# Mutating a minibinder against a Comamonadaceae Ppx/GppA phosphatase domain-containing protein

Target sequence: MHDAIHQSYAAVRRQEPPVTPMVLLHIGEDRTCVAAGRGVEPDQVLILEIGSTRTSNDFFRHNPPSPLEIENAIMVVEDEVTRAREITVGPASLYSTDELVYEIAKMAGCSEDLAVTLTIEQLEKLFDQLAARSEGRPSSQVDIPDDPKFAATLLILREFMHHLQFDDIKFRRKSEPTGNPANDSHRPV

Starting binder, 63 residues: SEVRRQIEALLPRAEPAIAQPDGRPGVFFDRFAKRKGWSPAELHRRLREDEAVFREYQAYLLG

The two are predicted to dock like this:
Amino acid sequence: MHDAIHQSYAAVRRQEPPVTPMVLLHIGEDRTCVAAGRGVEPDQVLILEIGSTRTSNDFFRHNPPSPLEIENAIMVVEDEVTRAREITVGPASLYSTDELVYEIAKMAGCSEDLAVTLTIEQLEKLFDQLAARSEGRPSSQVDIPDDPKFAATLLILREFMHHLQFDDIKFRRKSEPTGNPANDSHRPV
Amino acid sequence: SEVRRQIEALLPRAEPAIAQPDGRPGVFFDRFAKRKGWSPAELHRRLREDEAVFREYQAYLLG
Repeated sequence: MHDAIHQSYAAVRRQEPPVTPMVLLHIGEDRTCVAAGRGVEPDQVLILEIGSTRTSNDFFRHNPPSPLEIENAIMVVEDEVTRAREITVGPASLYSTDELVYEIAKMAGCSEDLAVTLTIEQLEKLFDQLAARSEGRPSSQVDIPDDPKFAATLLILREFMHHLQFDDIKFRRKSEPTGNPANDSHRPV
Repeated sequence: SEVRRQIEALLPRAEPAIAQPDGRPGVFFDRFAKRKGWSPAELHRRLREDEAVFREYQAYLLG
């Protein structure tokens, strides 16, 4: 897991040559990883004890979660994400390679491009729909999944961006170790 | 009483002179205040002074 975050960080750095400090966020099932640095490798990596499965299991007894359950989760997630302030000082660009971040961006109305940017405003609109479902009102236009892990991921991402003052997060795909290199796209071998 | 303590721990701070900027009023605190047509300061005051308002807010949070 620690080596995987280094690989994801390096993959984003190859796509986005360093002009400013970078932060990479990975929201896993049981833990969340934050990698920060100015070069091709992270200078620091921090592990947060929150995740899609852990947070939903710890706080969400109902589906959709109740307002109280969401507020309790926010309080604990806030304590954890604010630990990352120590490694995210100064202006930085926020990235993720998480497929769930891509799915959140699609639901917020971002295009299906290979590289997408999700703003805090778009995220707040989607979180507002989660809050409305918690109050008993169905979403009418954007269906958020009936999955407490999705709700937990959305909540963690929102708290992270808000408390660390990121206006957006950029999704980038990892370079896959491909079994089909383009080494002879026009040459038969 | 445990639910009450839980809810009281979630309340936003009412004293802006020491308030930390990393905190904002709670999501559902703000949504409830808006439903009532109250400012956040008015809701905070009513929750402390009016037991019926507190019980309504508690019922709202419990769903």

The site was a mostly helical surface, where the target's nonpolar P67, L68, I70, M75, F127 and A131 lay among the acidic E71, E78, D128 and E135. The starting binder met it with helices 1, 2 and 4 and the loop preceding helix 2. Every structure and binding outcome described here was computed rather than measured. Each variant was made from the best design so far, called the parent sequence, and compared with it.

## 1. Q to E at position 20

Binder Q20, in a loop, had no steady contact with the target. The variant ranked about level with the parent sequence and was not kept. E20 made no steady contact either, which probably explains why the added charge mattered little.

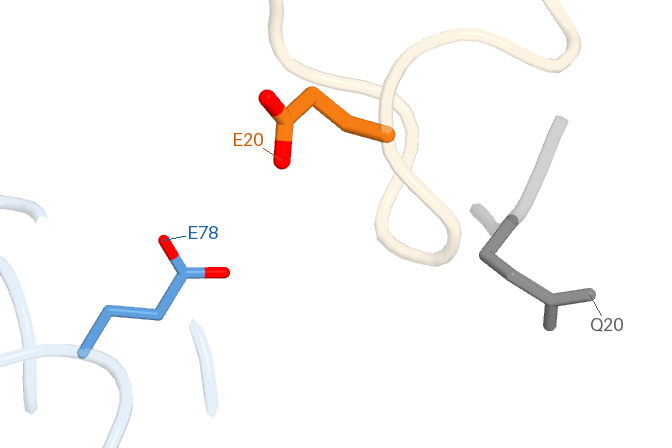
Q to E at position 20 near target E78, with the old binder laid onto the new pose (old side chain gray, new one orange, target residues blue). Only one of the repeated predictions is pictured each time, with dashes for its possible hydrogen bonds; some don't hold up in repeat predictions, and the text doesn't count them.

## 2. R to E at position 24, G to Q at position 26

In the binder's loop, R24 formed a salt bridge with target E159, packed against and hydrogen-bonded to target H162, and lay near the like-charged target R158. G26 grazed target E71. The pair was predicted to diminish binding greatly, and no reliable pose emerged. Reversing the charge or losing glycine's backbone freedom could each have been responsible.

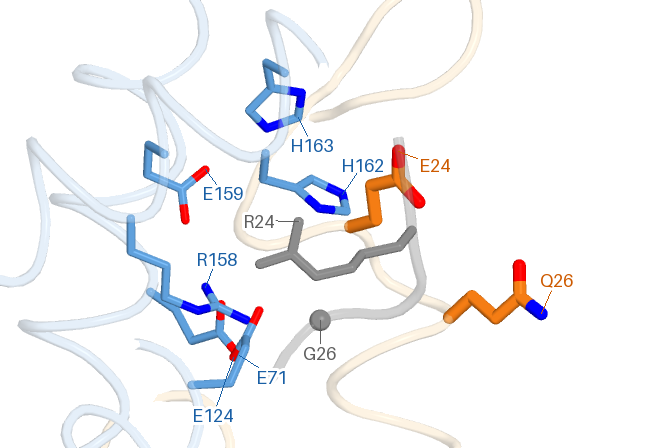
R to E at position 24 and G to Q at position 26, laid onto the parent's pose near target E71, E159 and H162.

## 3. R to N at position 24, Y to F at position 60

Binder R24 engaged target E159 and H162, while Y60, on helix 4, rested against target E135 and hydrogen-bonded to it. This variant ranked far lower and could not be placed with confidence. Asparagine lacks arginine's reach and charge, and phenylalanine lacks tyrosine's hydroxyl, so polar contacts may have suffered at both places.

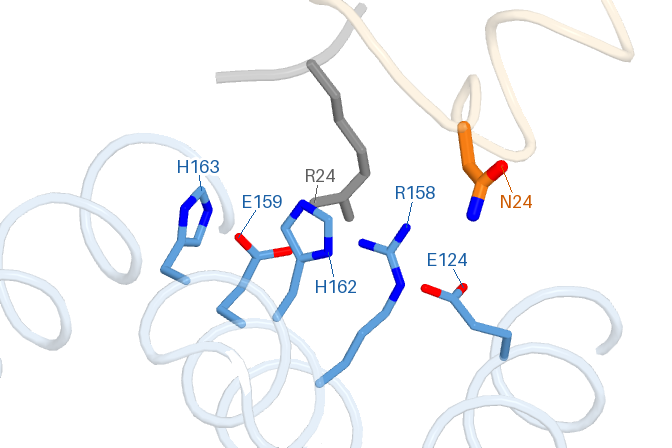
R to N at position 24, laid onto the parent's pose beside target R158, E159 and H162.

## 4. F to R at position 28, F to W at position 29

On binder helix 2, F28 nestled among target P67, I70, E71, A131, S134 and E135, with a backbone hydrogen bond to E71. Its neighbor F29 only brushed target E71. The variant was predicted to bind far worse, and its pose was uncertain. A charged side chain probably suited the partly nonpolar pocket poorly, though the bulkier W29 may also have contributed.

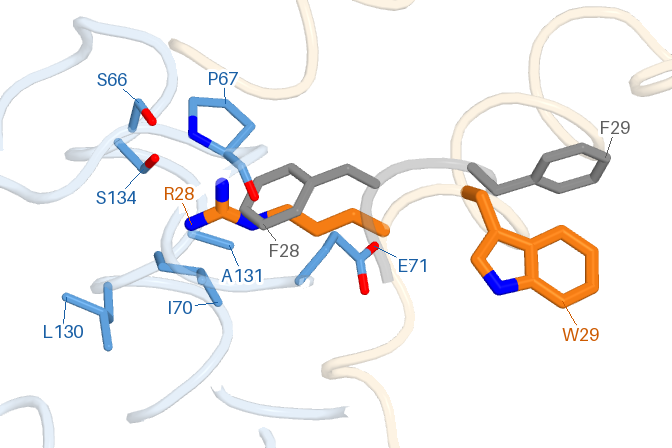
F to R at position 28 and F to W at position 29, laid onto the parent's pose near target P67, I70, E71 and A131.

## 5. D to E at position 22

The binder's loop residue D22 formed a salt bridge with target R85 but sat near the negative target E78. Predicted binding was essentially unchanged, and the parent sequence stayed. E22 only skimmed target E78 and H163, and binder R24 lost its bridge to target E159. Neither salt bridge therefore seemed essential.

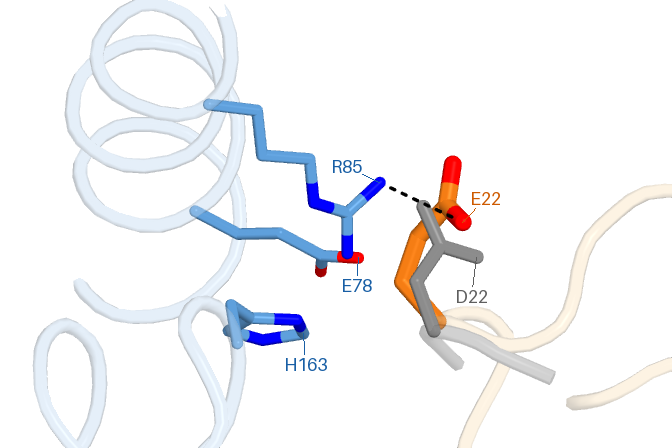
D to E at position 22, with target E78, R85 and H163.

## 6. L to Y at position 62

Binder L62, on helix 4, made marginal contact with target S66 and L68. The variant ranked about the same and was set aside. Y62 packed against target L68, but the bridge from binder R24 to target E159 and the packing of binder R35 on target E135 were lost, perhaps offsetting the gain.

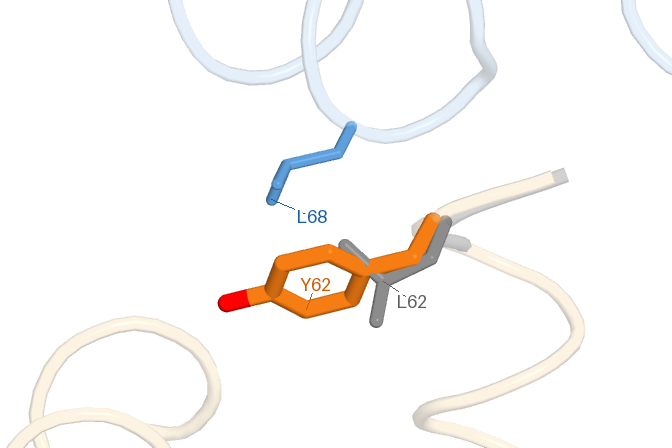
L to Y at position 62, beside target L68.

## 7. L to M at position 62

Methionine replaced the same binder leucine at the fringe of target S66 and L68. Predicted binding held steady, and leucine was retained. M62 touched those residues just as lightly, suggesting a tolerant edge position.

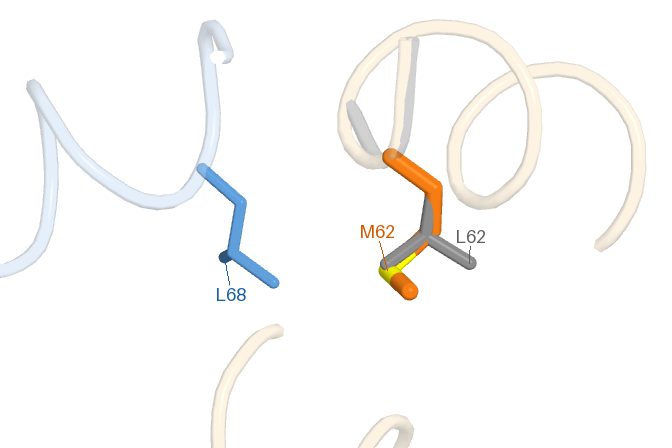
L to M at position 62, beside target L68.

## 8. Q to E at position 6

Binder Q6, on helix 1, just reached target L68 and N72. The variant ranked alongside the parent sequence and was not adopted. E6 packed against target L68 and hydrogen-bonded to N72, while binder D22 lost its bridge to target R85. These changes may have balanced out, or simply counted for little.

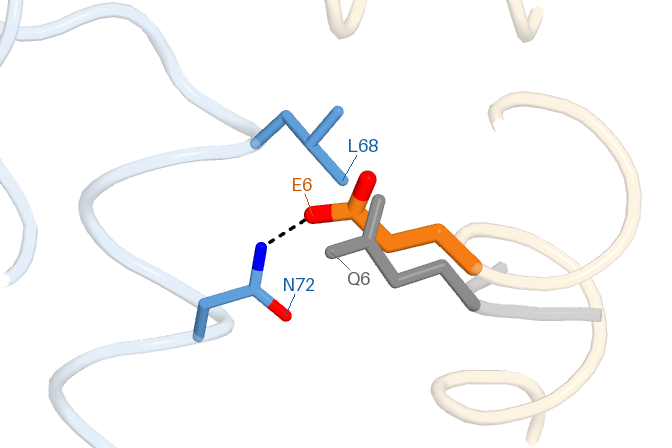
Q to E at position 6, with target L68 and N72.

## 9. H to L at position 44

Binder H44, on helix 3, had no lasting contact with the target. The mutation was predicted to boost binding, and this variant became the parent sequence. L44 also stayed off the interface. Elsewhere, binder R13 gained packing on target M75 and a salt bridge to target D79, while binder D22 lost its bridge to target R85 and binder R35 its packing on target E135. Leucine may have altered how the binder's helices settled together, but no direct contact explains the gain.

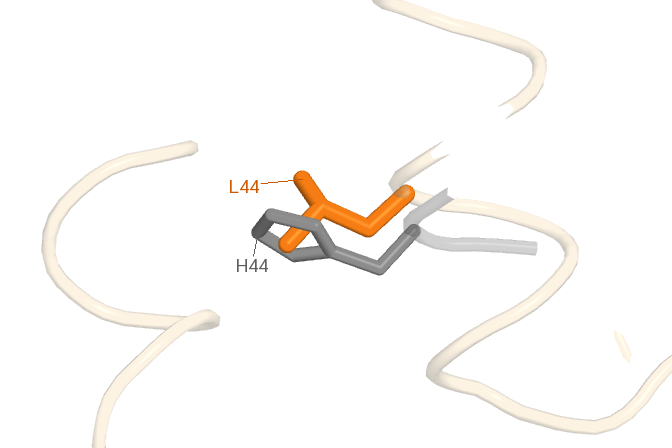
H to L at position 44, with no target residue near enough to draw.

## 10. F to K at position 28

Binder F28 still filled the pocket lined by target P67, I70, E71, A131, S134 and E135. This single mutation was predicted to diminish binding sharply, leaving no dependable pose. Despite the nearby glutamates, a flexible, positive side chain apparently could not replace the packing of the ring.

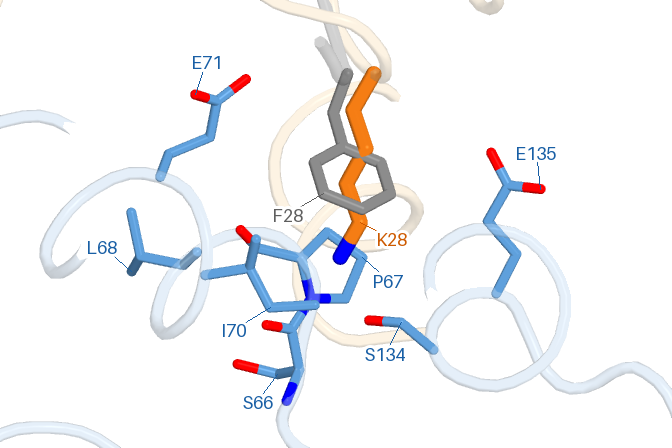
F to K at position 28, laid onto the parent's pose among target P67, I70, E71 and E135.

## 11. F to L at position 28, L to I at position 61

Binder F28 occupied its pocket, and L61, on helix 4, lay against target P67 and L68, with a backbone-to-backbone hydrogen bond to L68. The variant ranked far lower, with no trustworthy placement. Both replacements were nonpolar, so shape probably mattered: leucine may have underfilled the pocket, or the beta-branched isoleucine may have disturbed the end of helix 4.

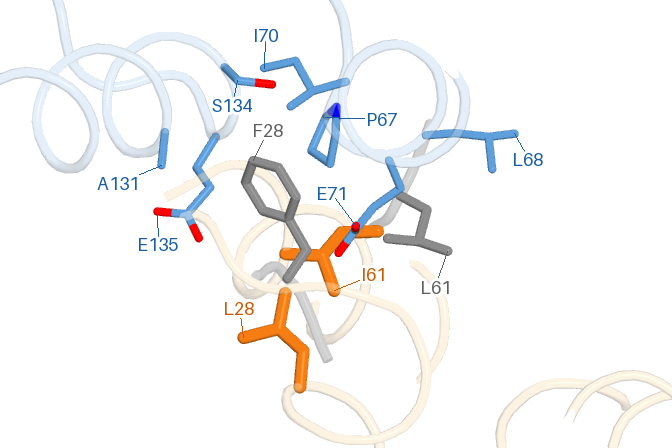
F to L at position 28 and L to I at position 61, laid onto the parent's pose near target P67, L68, I70 and A131.

## 12. R to P at position 13, Y to R at position 60

On binder helix 1, R13 lay against target M75 and formed salt bridges with target E78 and D79. Binder Y60 packed against and hydrogen-bonded to target E135. The variant was predicted to bind worse. P13 had no steady contact, and R60 merely grazed target P67. Either loss could account for the drop, and proline may also have distorted the helix.

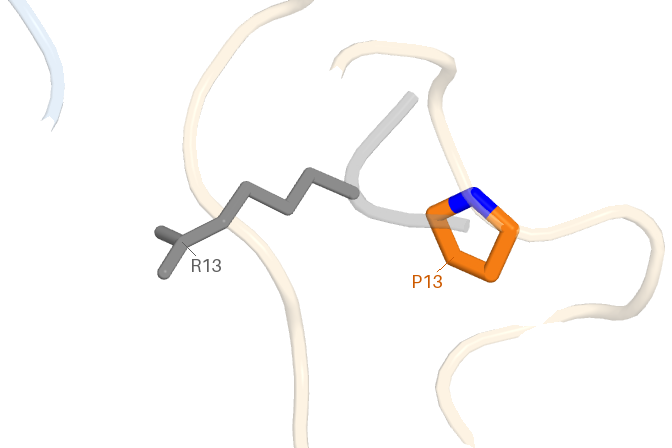
R to P at position 13, with the old binder laid onto the new pose and no target residue near enough to draw.

## 13. F to Y at position 28, R to V at position 35

Binder F28 sat in the pocket, and R35, further along helix 2, formed a salt bridge with target E135. The ranking hardly moved, so the parent sequence stood. Y28 kept the backbone hydrogen bond and all the packing except that on target S134, while V35 had no steady contact. A similar ring seemed to suffice, and the salt bridge looked dispensable, although opposing effects could have cancelled.

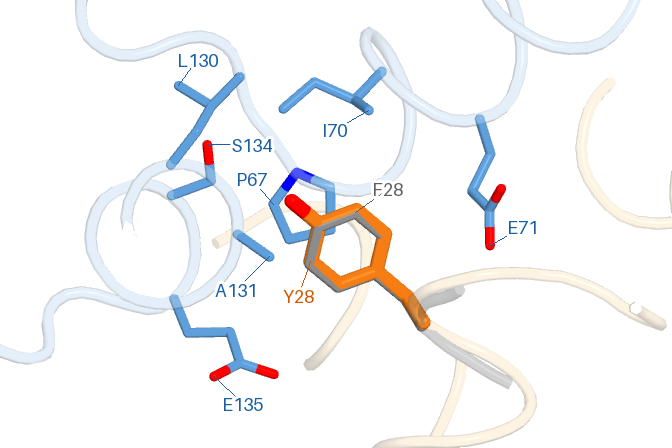
F to Y at position 28, among target P67, I70, E71, A131 and E135.

## 14. R to V at position 24, F to L at position 28

In this parent sequence, binder R24 bridged to target E124 and rested on target H162 near R158, while binder F28 held the pocket. Predicted binding was far worse, and no convincing pose was found. The result again fitted leucine being a poor substitute for the ring, but the loss of arginine could not be separated from it.

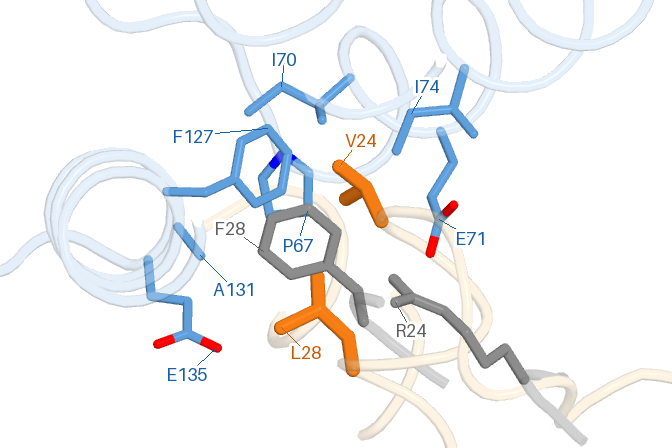
R to V at position 24 and F to L at position 28, laid onto the parent's pose near target I70, E71, F127 and A131.

## 15. I to F at position 7, R to A at position 24

Binder I7, on helix 1, lightly touched target L68, and binder R24 contacted target E124 and H162. The variant ranked lower. F7 packed against target L68, but A24 had no steady contact. Shortening the arginine was the likelier cause, since every variant lacking it fell in rank, though none changed it alone.

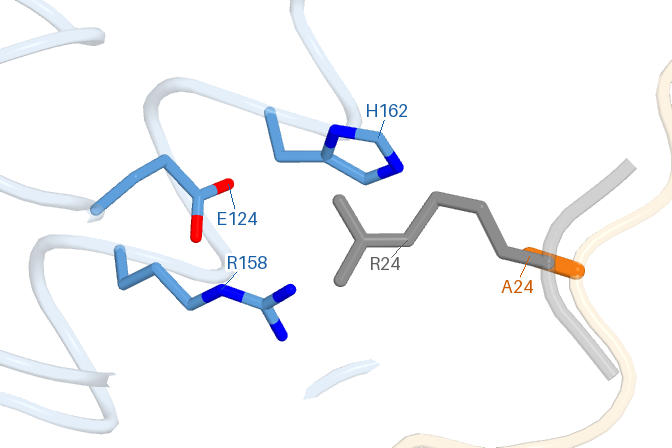
R to A at position 24, with target E124, R158 and H162.

## 16. F to W at position 28, F to D at position 29

Binder F28 packed between the target's helices, with F29 at the margin of target E71. Together the mutations were predicted to diminish binding severely, and the pose was unreliable. Tryptophan may have been too large for the pocket, or aspartate may have repelled target E71 or weakened the binder's own packing.

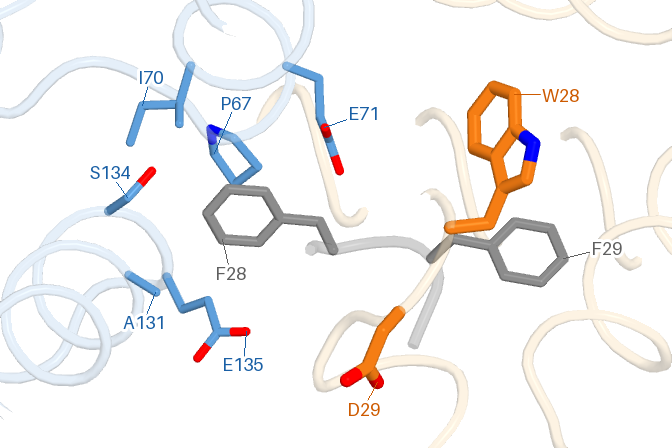
F to W at position 28 and F to D at position 29, laid onto the parent's pose near target P67, E71 and A131.

## 17. A to Y at position 14, Q to E at position 20

Neither binder A14, on helix 1, nor the loop residue Q20 had a steady target contact. The variant was predicted to bind better and became the parent sequence. Y14 hydrogen-bonded to target E71 and packed against target E71 and M75, while E20 still made no steady contact. Binder R13 gained a hydrogen bond to the backbone of target M75, and the backbone of binder F29 gained one to target E71. Tyrosine probably drove the gain by offering both a ring and a hydroxyl, since E20 alone had been neutral in the starting design.

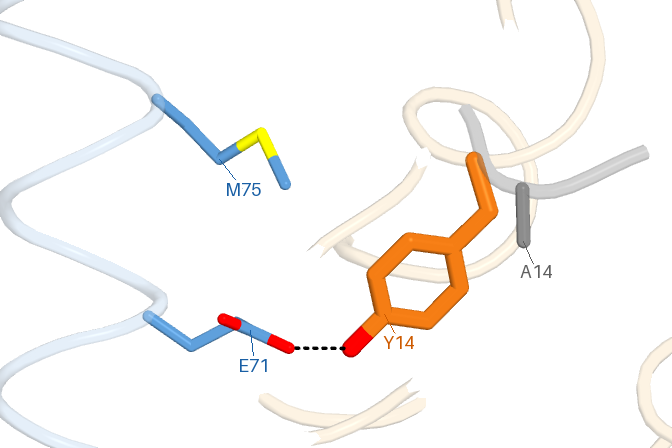
A to Y at position 14, with target E71 and M75.

## The final design

The best design came from variant 17 and ranked far higher than the start, with a confidently predicted interface. It carried A to Y at position 14, Q to E at position 20 and H to L at position 44.

Final sequence: SEVRRQIEALLPRYEPAIAEPDGRPGVFFDRFAKRKGWSPAELLRRLREDEAVFREYQAYLLG

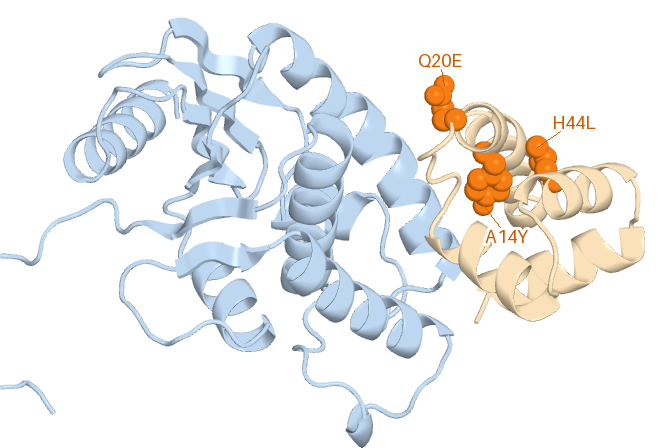
The final complex, with the target pale blue, the binder pale orange and side chains that differ from the start as orange spheres.

## What this target wants from a binder

The predictions favored phenylalanine at binder position 28, in the pocket around target P67, I70 and A131, and tolerated tyrosine. Beside it, target E71 accepted hydrogen bonds from the backbone of binder residues 27 to 29 and from Y14. Nonpolar surface was covered by binder L10 and Y14 on target M75, binder V27 on target I74 and F127, and binder L61 on target P67 and L68.

Around this center, the best model met the target's acids with arginines and hydrogen-bond donors: binder R13 with target E78 and D79, binder R31 with target D128 and E135, and binder Y60 with target E135. The predictions also favored keeping binder R24 against target H162, and leucine at position 44 away from the interface. Binder positions 6, 20, 22, 35 and 62 tolerated the changes tried.

The clearest change to avoid was lysine at position 28. Arginine, leucine or tryptophan there, and replacements of binder R13, R24, G26, F29, Y60 or L61, also appeared only in lower-ranked variants, but always in paired mutations, so their individual costs remain uncertain.